# Antibody substitutions against a bacterial GIY-YIG domain-containing protein

Target, a bacterial GIY-YIG domain-containing protein: MKSKKTAANKSWVVYLLRCNDNSIYTGCTNDIEKRLIAHSKGTASKYTRAKRPVKLLKISRHMNRKEAMRLEIEIKKMPKEKKIVALG

Starting antibody Fv: VH: QVHLVQSGAEVKEPGSSVTVSCKASGGDFRTYVISWVRQAPGQGLEWMGGIILIFGKATSAQRFQGRVTFTADESTTTVYMDLSSLRSDDTAVYYCARGDIFIYLGSGTIAVSAFVSWGQGTLVTVSS VL: EIVMTQSPATLSLSSGERATLSCRASRSVGTSLAWYQQKPGQAPRLLIYDASRLATGFSARFAGSGSGTEFTLTISSLQSEDSAIYYCQQYLNFPSLTFGQGTKVEIK

Structure prediction before any mutation:
């Protein structure tokens, strides 16, 4: 199990949501369905709880957790217009 | 910006099967919900079902259950509709159409938008 | 299943007249209601979404209104290029999506 997890540890994605005020939320997850449902319940993020409705704009290729967290941080620093292109 | 390009027209015998392809370009394929809508000659639009690509979940309208299958190939950004046991009243133009995924706080579910992009349509003729 | 009923079946008007198309849902769909325009030999085009929001590329002559079970599409000054079939469609909960039977608008 551990060796299989390590070898296949490209289960993480970075995703973008467009919020009601036209801002972009950046997140990462290893389970996009569960994460989107958490957003719909208001248990995923204080930022998205304040903004409604929320559209799924973009999702990255799969990567490992460390890569996803790094990319998420980089994208959060970007101007709105650059975020969509960055996930490429 | 998002373009949906469908496979060409087909002529089929009763009792056979058809596969219609729908290639998406210009956006993020995994964020789409691809539906299939058909239109018999001189008739209205009929939703057949679709697939939520990020979840890999397909569903069909009740009247097509058991005869239609929706699949996707992420590497080619293509969705497929397979319709089996064809009969003459399956003669129609078949469209693929794209909706987007939305999240409404408090719902606990995933919402899908109206169809913002449409393929050009594929005529399937089932000879009598 | 939510049945969508459109009226009239055909609306034949002179250029410049106001067209009013109706769409009724068998139960409430909130504002999850779209209108599509379809010209002969073409795929449908999204015209109105969320009951009242105009899609990109359409004139403000088109206006959608309503919520719940009763919806209206209005064309304020009918132009020759507006001759088409118009379909309403509910999308309250995927995978339960249904279309109305269509209203043909033609210019006399």
């Amino acid at each position: 199990m551990k060796s299989k997890k390590t070898a296949a540890n490209k289960s993480w994605v970075v995703y973008l949501l467009r919020c009601n005020d036209n801002s972009i939320y950046t997140g990462c997850t290893n389970d996009i369905e569960k994460r989107l449902i958490a957003h719909s319940k208001g248990t995923a993020s204080k930022y998205t709880r304040a903004k409604r409705p929320v559209k799924l704009l973009k999702i990255s290729r799969h990567m490992n957790r460390k890569e996803a967290m790094r990319l998420e941080i980089e994208i959060k620093k970007m101007p709105k217009e650059k975020k969509i292109v960055a996930l490429g | 910006q998002v373009h949906l390009v469908q496979s060409g027209a087909e002529v089929k015998e009763p009792g056979s099967s058809v596969t219609v392809s729908c290639k998406a370009s210009g956006g993020d394929f995994r964020t789409y919900v691809i539906s299939w809508v058909r239109q018999a000659p001189g008739q209205g639009l009929e939703w057949m079902g679709g697939i939520i690509l990020i979840f890999g979940k397909a569903t069909s309208a009740q009247r097509f259950q058991g005869r239609v299958t929706f699949t996707a190939d992420e590497s080619t950004t293509t969705v497929y509709m397979d319709l089996s046991s064809l009969r003459s009243d399956d003669t129609a133009v078949y469209y693929c159409a794209r909706g987007d995924i939305f999240i409404y706080l408090g719902s606990g579910t995933i919402a899908v938008s109206a169809f913002v992009s449409w393929g050009q349509g594929t005529l399937v003729t089932v000879s009598s | 299943e939510i049945v969508m009923t459109q009226s009239p079946a055909t609306l034949s008007l002179s250029s410049g007249e106001r067209a009013t198309l109706s769409c009724r849902a068998s139960r409430s769909v909130g504002t999850s209601l779209a209108w599509y325009q379809q010209k002969p030999g073409q795929a449908p085009r999204l015209l109105i979404y969320d009951a009242s929001r105009l899609a990109t590329g359409f004139s403000a002559r088109f206006a959608g209104s309503g919520s719940g079970t009763e919806f209206t599409l209005t064309i304020s000054s009918l132009q020759s290029e507006d001759s088409a079939i118009y379909y309403c469609q509910q999308y309250l909960n995927f995978p339960s999506l249904t279309f109305g039977q269509g209203t043909k608008v033609e210019i006399k």

The site spanned a target helix (Ile32 to Lys41), a strand (Val54 to Ile59) and nearby loops. CDR-H3 reached both helix and strand, CDR-H2 met the start of the helix, and CDR-H1 lay near Lys58 and Ile59.

H: and L: mark heavy- and light-chain residues, numbered sequentially along each chain; unprefixed residues belong to the target. Each mutant was compared with the template, the best design so far. All structures and binding effects were computed, not measured.

## H:p.Leu105Pro + H:p.Ser107Gly + H:p.Ala111Phe

This mutant was predicted to bind better and became the template. H:Pro105 kept the leucine's contacts with Arg49 and Arg52, adding Thr48 and a backbone hydrogen bond to Arg52. H:Gly107 preserved the backbone bond to Ser40, while position 111 still had no stable contact. H:Tyr104 gained Arg52, but H:Ile103 lost Leu17 and H:Thr109 lost Ser40. Rigid proline and flexible glycine may together have suited the CDR-H3 turn.

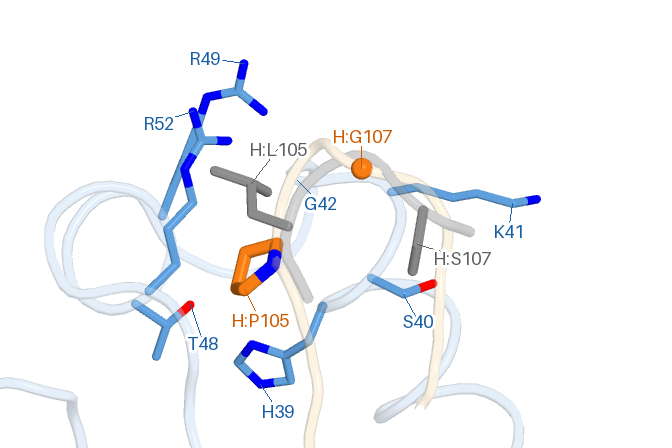
H:p.Leu105Pro + H:p.Ser107Gly near Ser40, Thr48, Arg49 and Arg52, with old side chains gray, new ones orange and target residues blue. Throughout, dashed lines are the polar contacts of just the one model drawn; a bond that most other predictions lack is treated as absent in the text.

## H:p.Phe102Tyr + H:p.Ile103Gly + H:p.Pro105Ile

Predicted affinity decreased sharply, and the complex could not be modelled reliably. In the template, H:Phe102 met Lys55, H:Pro105 met the loop around Arg49, and H:Ile103 sat among Leu36, His39, Ser40 and Val54. Removing that central hydrophobic side chain was a plausible cause, though not an isolated one.

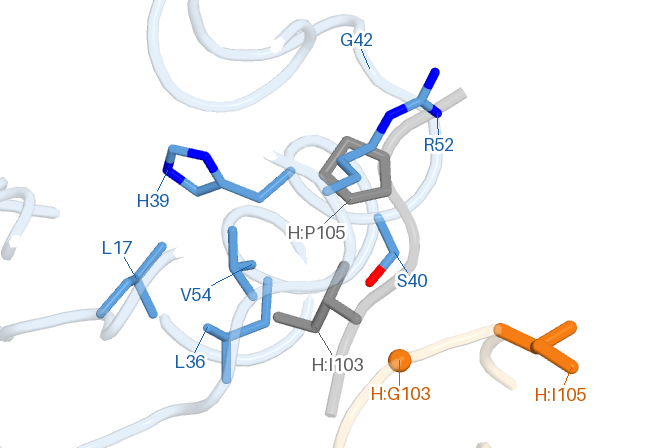
H:p.Ile103Gly + H:p.Pro105Ile with Leu36, His39, Ser40, Arg52 and Val54.

## H:p.Arg30Ile + H:p.Thr31Tyr + H:p.Pro105Thr

The mutant ranked far lower, with no dependable binding arrangement. H:Arg30 had hydrogen-bonded to the backbone of Ile59 and Ser60, which an isoleucine side chain cannot do. Tyrosine may also have been too large where H:Thr31 lay against Leu56 and Lys58, and threonine lacked the ring constraint of H:Pro105.

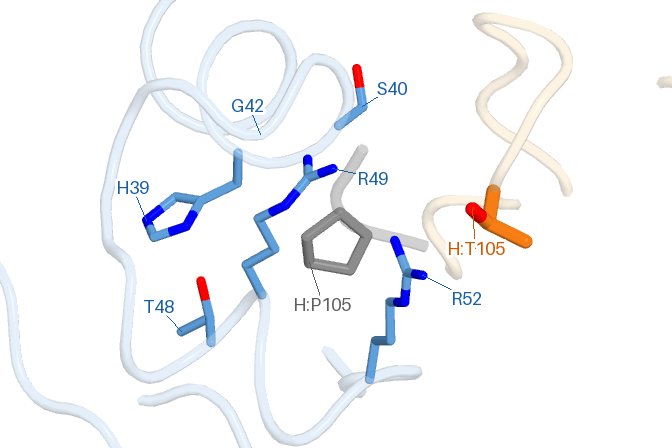
H:p.Pro105Thr laid onto the template's pose, near Thr48, Arg49 and Arg52.

## H:p.Phe102Trp + H:p.Gly108Arg + L:p.Ala55Gln

Predicted affinity increased, and all three substitutions were carried forward. Where phenylalanine had reached only Lys55, H:Trp102 covered Pro53, Val54 and Lys55, suggesting that a broader ring suited this stretch. H:Arg108 merely grazed Ser40, losing the glycine's backbone bond, and L:Gln55, like the alanine, made no lasting contact. H:Tyr104 and H:Gly107 gained backbone hydrogen bonds to Ser40, and H:Phe55 gained Ile32. H:Tyr104 lost Arg52, and H:Pro105 lost Thr48 and Arg49.

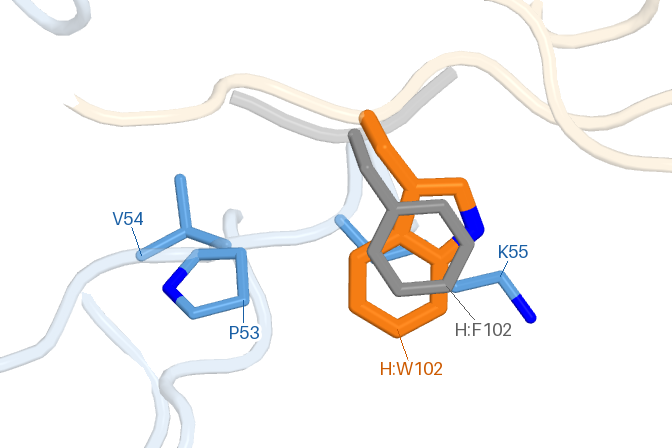
H:p.Phe102Trp beside Pro53, Val54 and Lys55.

## H:p.Tyr104Asp + H:p.Arg108Thr + H:p.Ile110Tyr

This combination was predicted to bind much worse. H:Asp104 stayed against Pro53 but lost the backbone bond to Ser40, and H:Thr108 only brushed the helix. H:Tyr110 exchanged the isoleucine's Leu36 contact for Ile37 and Glu33, hydrogen-bonding to the latter, while H:Thr109 regained Ser40. These gains may have been outweighed by putting a small, charged group in place of an aromatic ring beside Pro53.

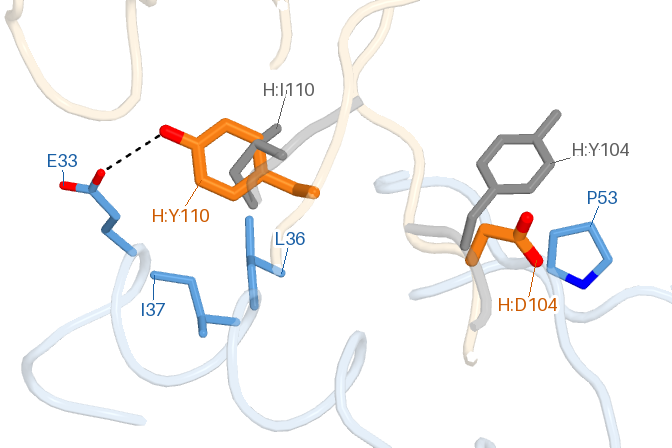
H:p.Ile110Tyr + H:p.Tyr104Asp with Glu33, Leu36, Ile37 and Pro53.

## H:p.Ile54Phe + H:p.Ile101Leu + H:p.Tyr104Trp

A steep drop in rank followed, and the antibody's placement was uncertain. H:Ile54 had touched Ile32 and Ile59, H:Ile101 had paired backbones with Leu56, and H:Tyr104 had rested on Pro53. All three replacements kept hydrophobic character, so size or branching may have been the difficulty.

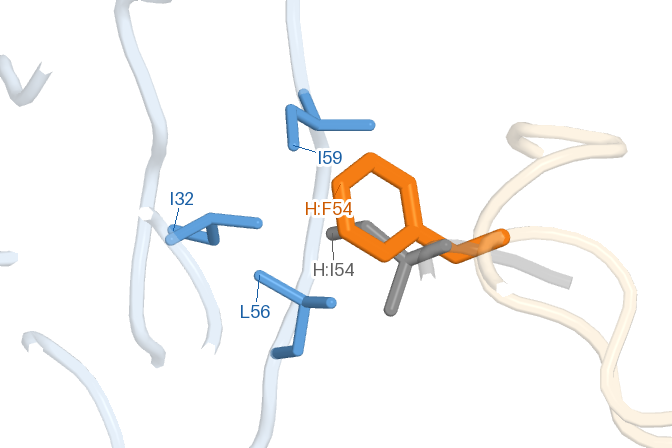
H:p.Ile54Phe near Ile32, Leu56 and Ile59.

## H:p.Lys57Ser + H:p.Asp100Glu + H:p.Trp102Tyr

The mutant ranked lower. H:Ser57 gave up the lysine's salt bridge to Glu33, and H:Tyr102 reached only Lys55, losing Pro53 and Val54. H:Glu100 kept the aspartate's salt bridge to Lys55, so the lost charge pair and the smaller ring were the likelier causes.

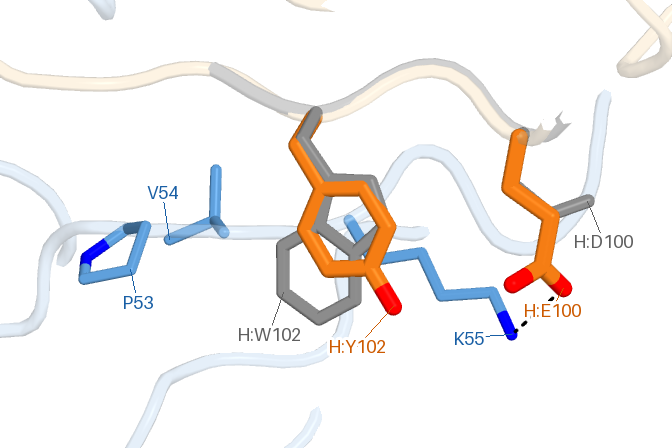
H:p.Trp102Tyr + H:p.Asp100Glu along Pro53, Val54 and Lys55.

## H:p.Ile110Glu + L:p.Pro95Gly

The pair was predicted to bind better and entered the template. H:Glu110 lost the isoleucine's contact with Leu36 and made no stable replacement, and light-chain position 95 had no steady contact before or after. H:Thr109 gained Ile37, but the contacts did not really explain the improvement.

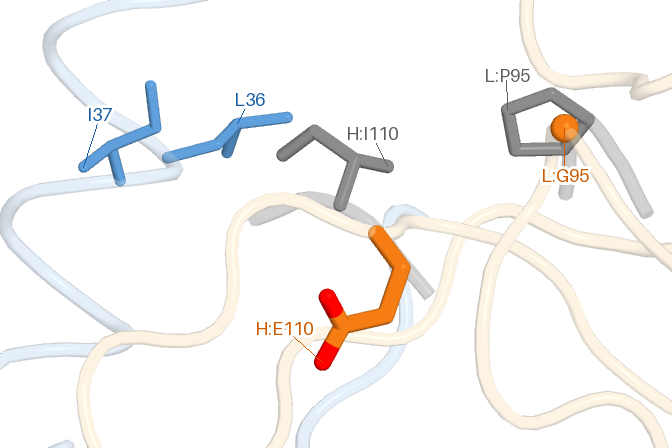
H:p.Ile110Glu + L:p.Pro95Gly, with Leu36 and Ile37 drawn on the target.

## H:p.Pro105Gly + H:p.Phe111Trp

Predicted affinity was essentially unchanged, so the template stayed. H:Phe111 by now lay against Leu36 and Ile37, and tryptophan did likewise, suggesting room for either ring. H:Gly105 traded the proline's Arg52 contact for a backbone bond to Ser40. H:Tyr104 lost its own bond there, and the H:Lys57 salt bridge to Glu33 disappeared.

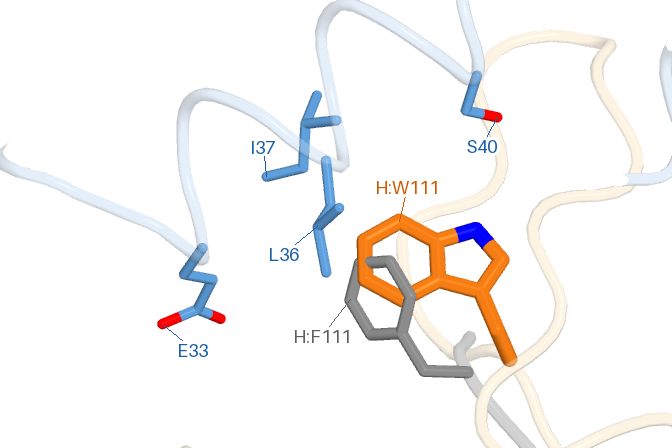
H:p.Phe111Trp near Glu33, Leu36, Ile37 and Ser40.

## H:p.Arg30Pro + H:p.Ile103Tyr + H:p.Tyr104Ile

This mutant fell far below the template in rank and yielded no trustworthy complex. Proline could not supply the hydrogen bond from H:Arg30 to Ser60, and isoleucine removed the aromatic ring beside Pro53. Tyrosine may have overfilled the space that H:Ile103 occupied between Leu36 and Val54.

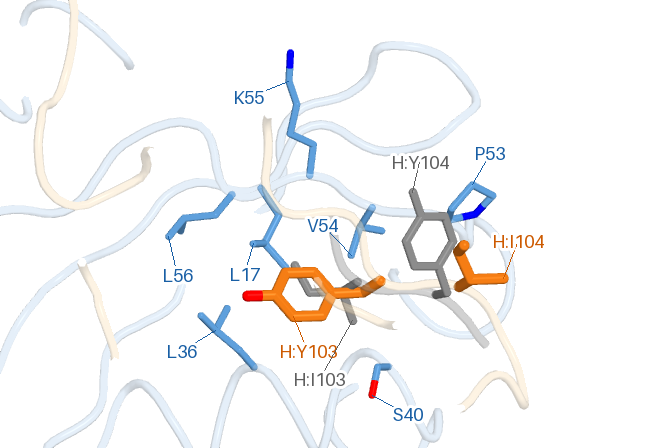
H:p.Ile103Tyr + H:p.Tyr104Ile with Leu36, Ser40, Pro53 and Val54.

## H:p.Thr109Arg + L:p.Ser32Asn

The ranking hardly moved, and neither substitution was kept. H:Arg109 touched Ile37 as threonine had, with no new charge partner, and L:Asn32, like the serine, made no persistent contact. Both positions appeared to tolerate these changes.

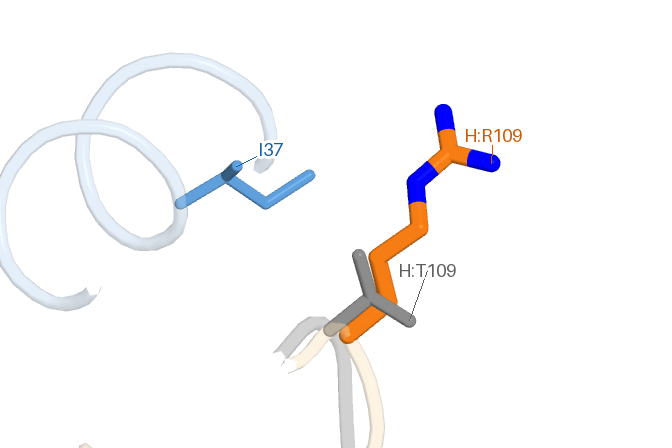
H:p.Thr109Arg beside Ile37.

## H:p.Trp102Gln + H:p.Tyr104Glu + H:p.Pro105Tyr

Much worse binding was predicted. H:Gln102 kept Pro53 and Lys55 but lost Val54. H:Glu104 only skimmed Ser40, Arg52 and Pro53, while H:Tyr105 retained Arg52. Backbone bonds to Ser40 were lost at heavy-chain positions 104, 106 and 107, and H:Phe55 left Ile32. Exchanging two rings for flexible polar chains, along with the proline's removal, may have loosened the loop.

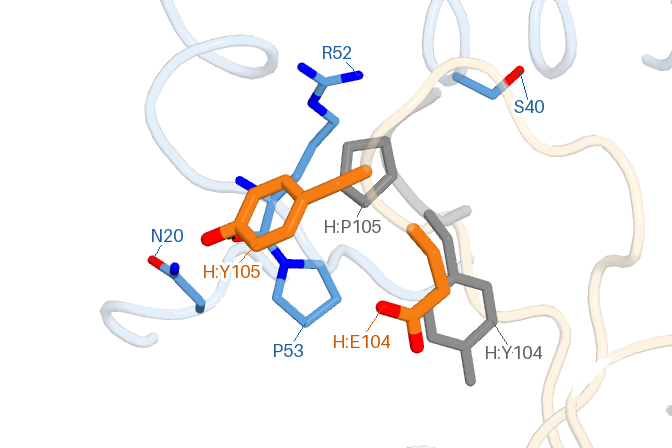
H:p.Pro105Tyr + H:p.Tyr104Glu near Ser40, Arg52 and Pro53.

## H:p.Ile54Met + H:p.Ile103Gly

Predicted affinity decreased greatly. H:Met54 added Ile32 and Leu56 to the existing Ile59 contact, and H:Pro105 gained Pro53. H:Gly103 kept the backbone bond to Val54 but lost the side-chain contacts with Leu36, His39, Ser40 and Val54. H:Gly106 and H:Gly107 also lost their bonds to Ser40, suggesting that H:Ile103 both filled a hollow and held the neighbouring turn in place.

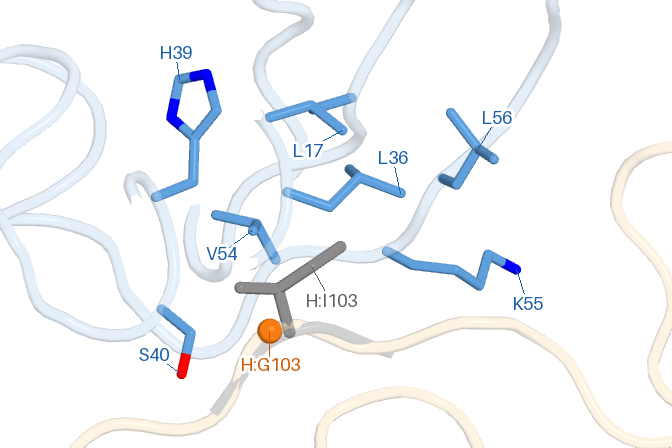
H:p.Ile103Gly among Leu17, Leu36, His39, Ser40 and Val54.

## H:p.Asp100Ser + H:p.Tyr104Ser + H:p.Phe111Gly

These smaller residues were predicted to bind far worse. H:Ser100 still touched Lys55 but could not form the salt bridge. H:Ser104 kept the backbone bond to Ser40 yet lost Pro53, and H:Gly111 left Leu36 and Ile37. H:Phe55 also lost Ile32, and H:Trp102 lost Val54. The losses were too widespread to assign to one substitution.

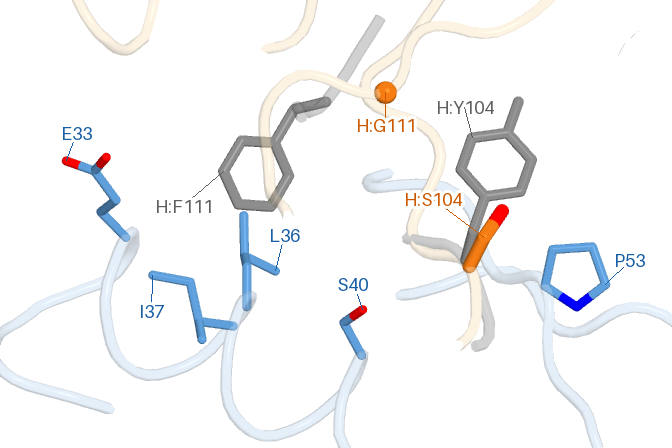
H:p.Tyr104Ser + H:p.Phe111Gly with Leu36, Ile37, Ser40 and Pro53.

## H:p.Phe55Arg + H:p.Pro105Asn

The mutant ranked much lower. H:Arg55 formed a salt bridge with Glu33 but gave up the phenylalanine's contacts with Ile32 and Leu36, and H:Lys57 lost its own bridge to Glu33. H:Asn105 stayed against Arg52 and added a hydrogen bond to it. The arginine seemed to displace an existing charge pair while uncovering hydrophobic surface, though losing the proline may also have mattered.

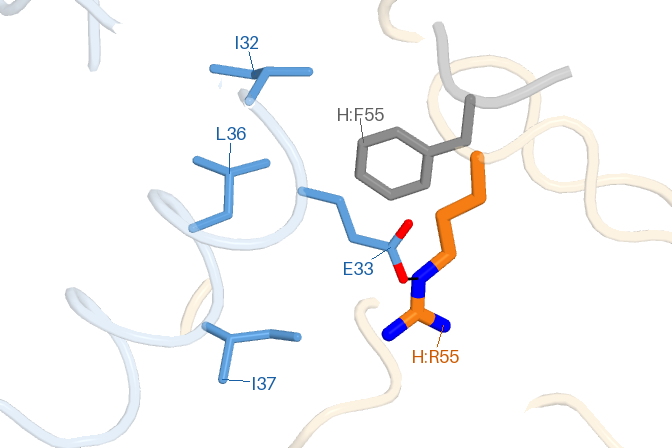
H:p.Phe55Arg beside Ile32, Glu33, Leu36 and Ile37.

## The final design

The best design overall carried H:p.Phe102Trp + H:p.Leu105Pro + H:p.Ser107Gly + H:p.Gly108Arg + H:p.Ile110Glu + H:p.Ala111Phe + L:p.Ala55Gln + L:p.Pro95Gly. It was predicted to bind far better than the starting antibody, with a confidently modelled interface.

Final Fv: VH: QVHLVQSGAEVKEPGSSVTVSCKASGGDFRTYVISWVRQAPGQGLEWMGGIILIFGKATSAQRFQGRVTFTADESTTTVYMDLSSLRSDDTAVYYCARGDIWIYPGGRTEFVSAFVSWGQGTLVTVSS VL: EIVMTQSPATLSLSSGERATLSCRASRSVGTSLAWYQQKPGQAPRLLIYDASRLQTGFSARFAGSGSGTEFTLTISSLQSEDSAIYYCQQYLNFGSLTFGQGTKVEIK

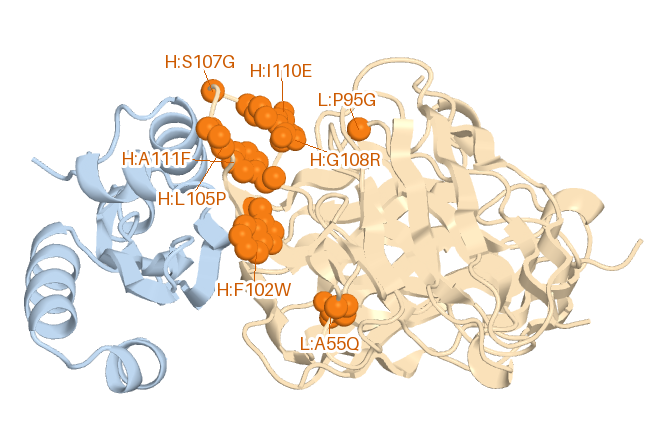
The final complex, with the target pale blue, the antibody pale orange and side chains that differ from the start as orange spheres.

## What the predictions favored at this site

No substitution was tested alone, so these preferences were inferred from combinations. The predictions favored a medium-sized hydrophobic side chain between helix and strand, as at H:Ile103, with aromatic rings around it: H:Trp102 over Pro53 to Lys55, H:Tyr104 on Pro53, H:Phe55 on Ile32 and Leu36, and phenylalanine or tryptophan at heavy-chain position 111 on Leu36 and Ile37. Every mutant that replaced H:Ile103 or H:Tyr104 ranked far lower.

Backbone hydrogen bonds tied H:Ile101 and H:Ile103 to Leu56 and Val54, and the turn containing H:Gly106 and H:Gly107 to Ser40. Proline or glycine at position 105 suited that turn. At the edges, the favored designs kept an acidic residue at heavy-chain position 100 for Lys55, H:Arg30 for the backbone near Ser60, and H:Lys57 near Glu33, although one mutant lost that salt bridge without falling in rank. The light chain made no stable contact.

The predictions argued against emptying or enlarging position 103, trading the interface rings for polar or tiny side chains, and adding a salt bridge or hydrogen bond at the cost of hydrophobic cover.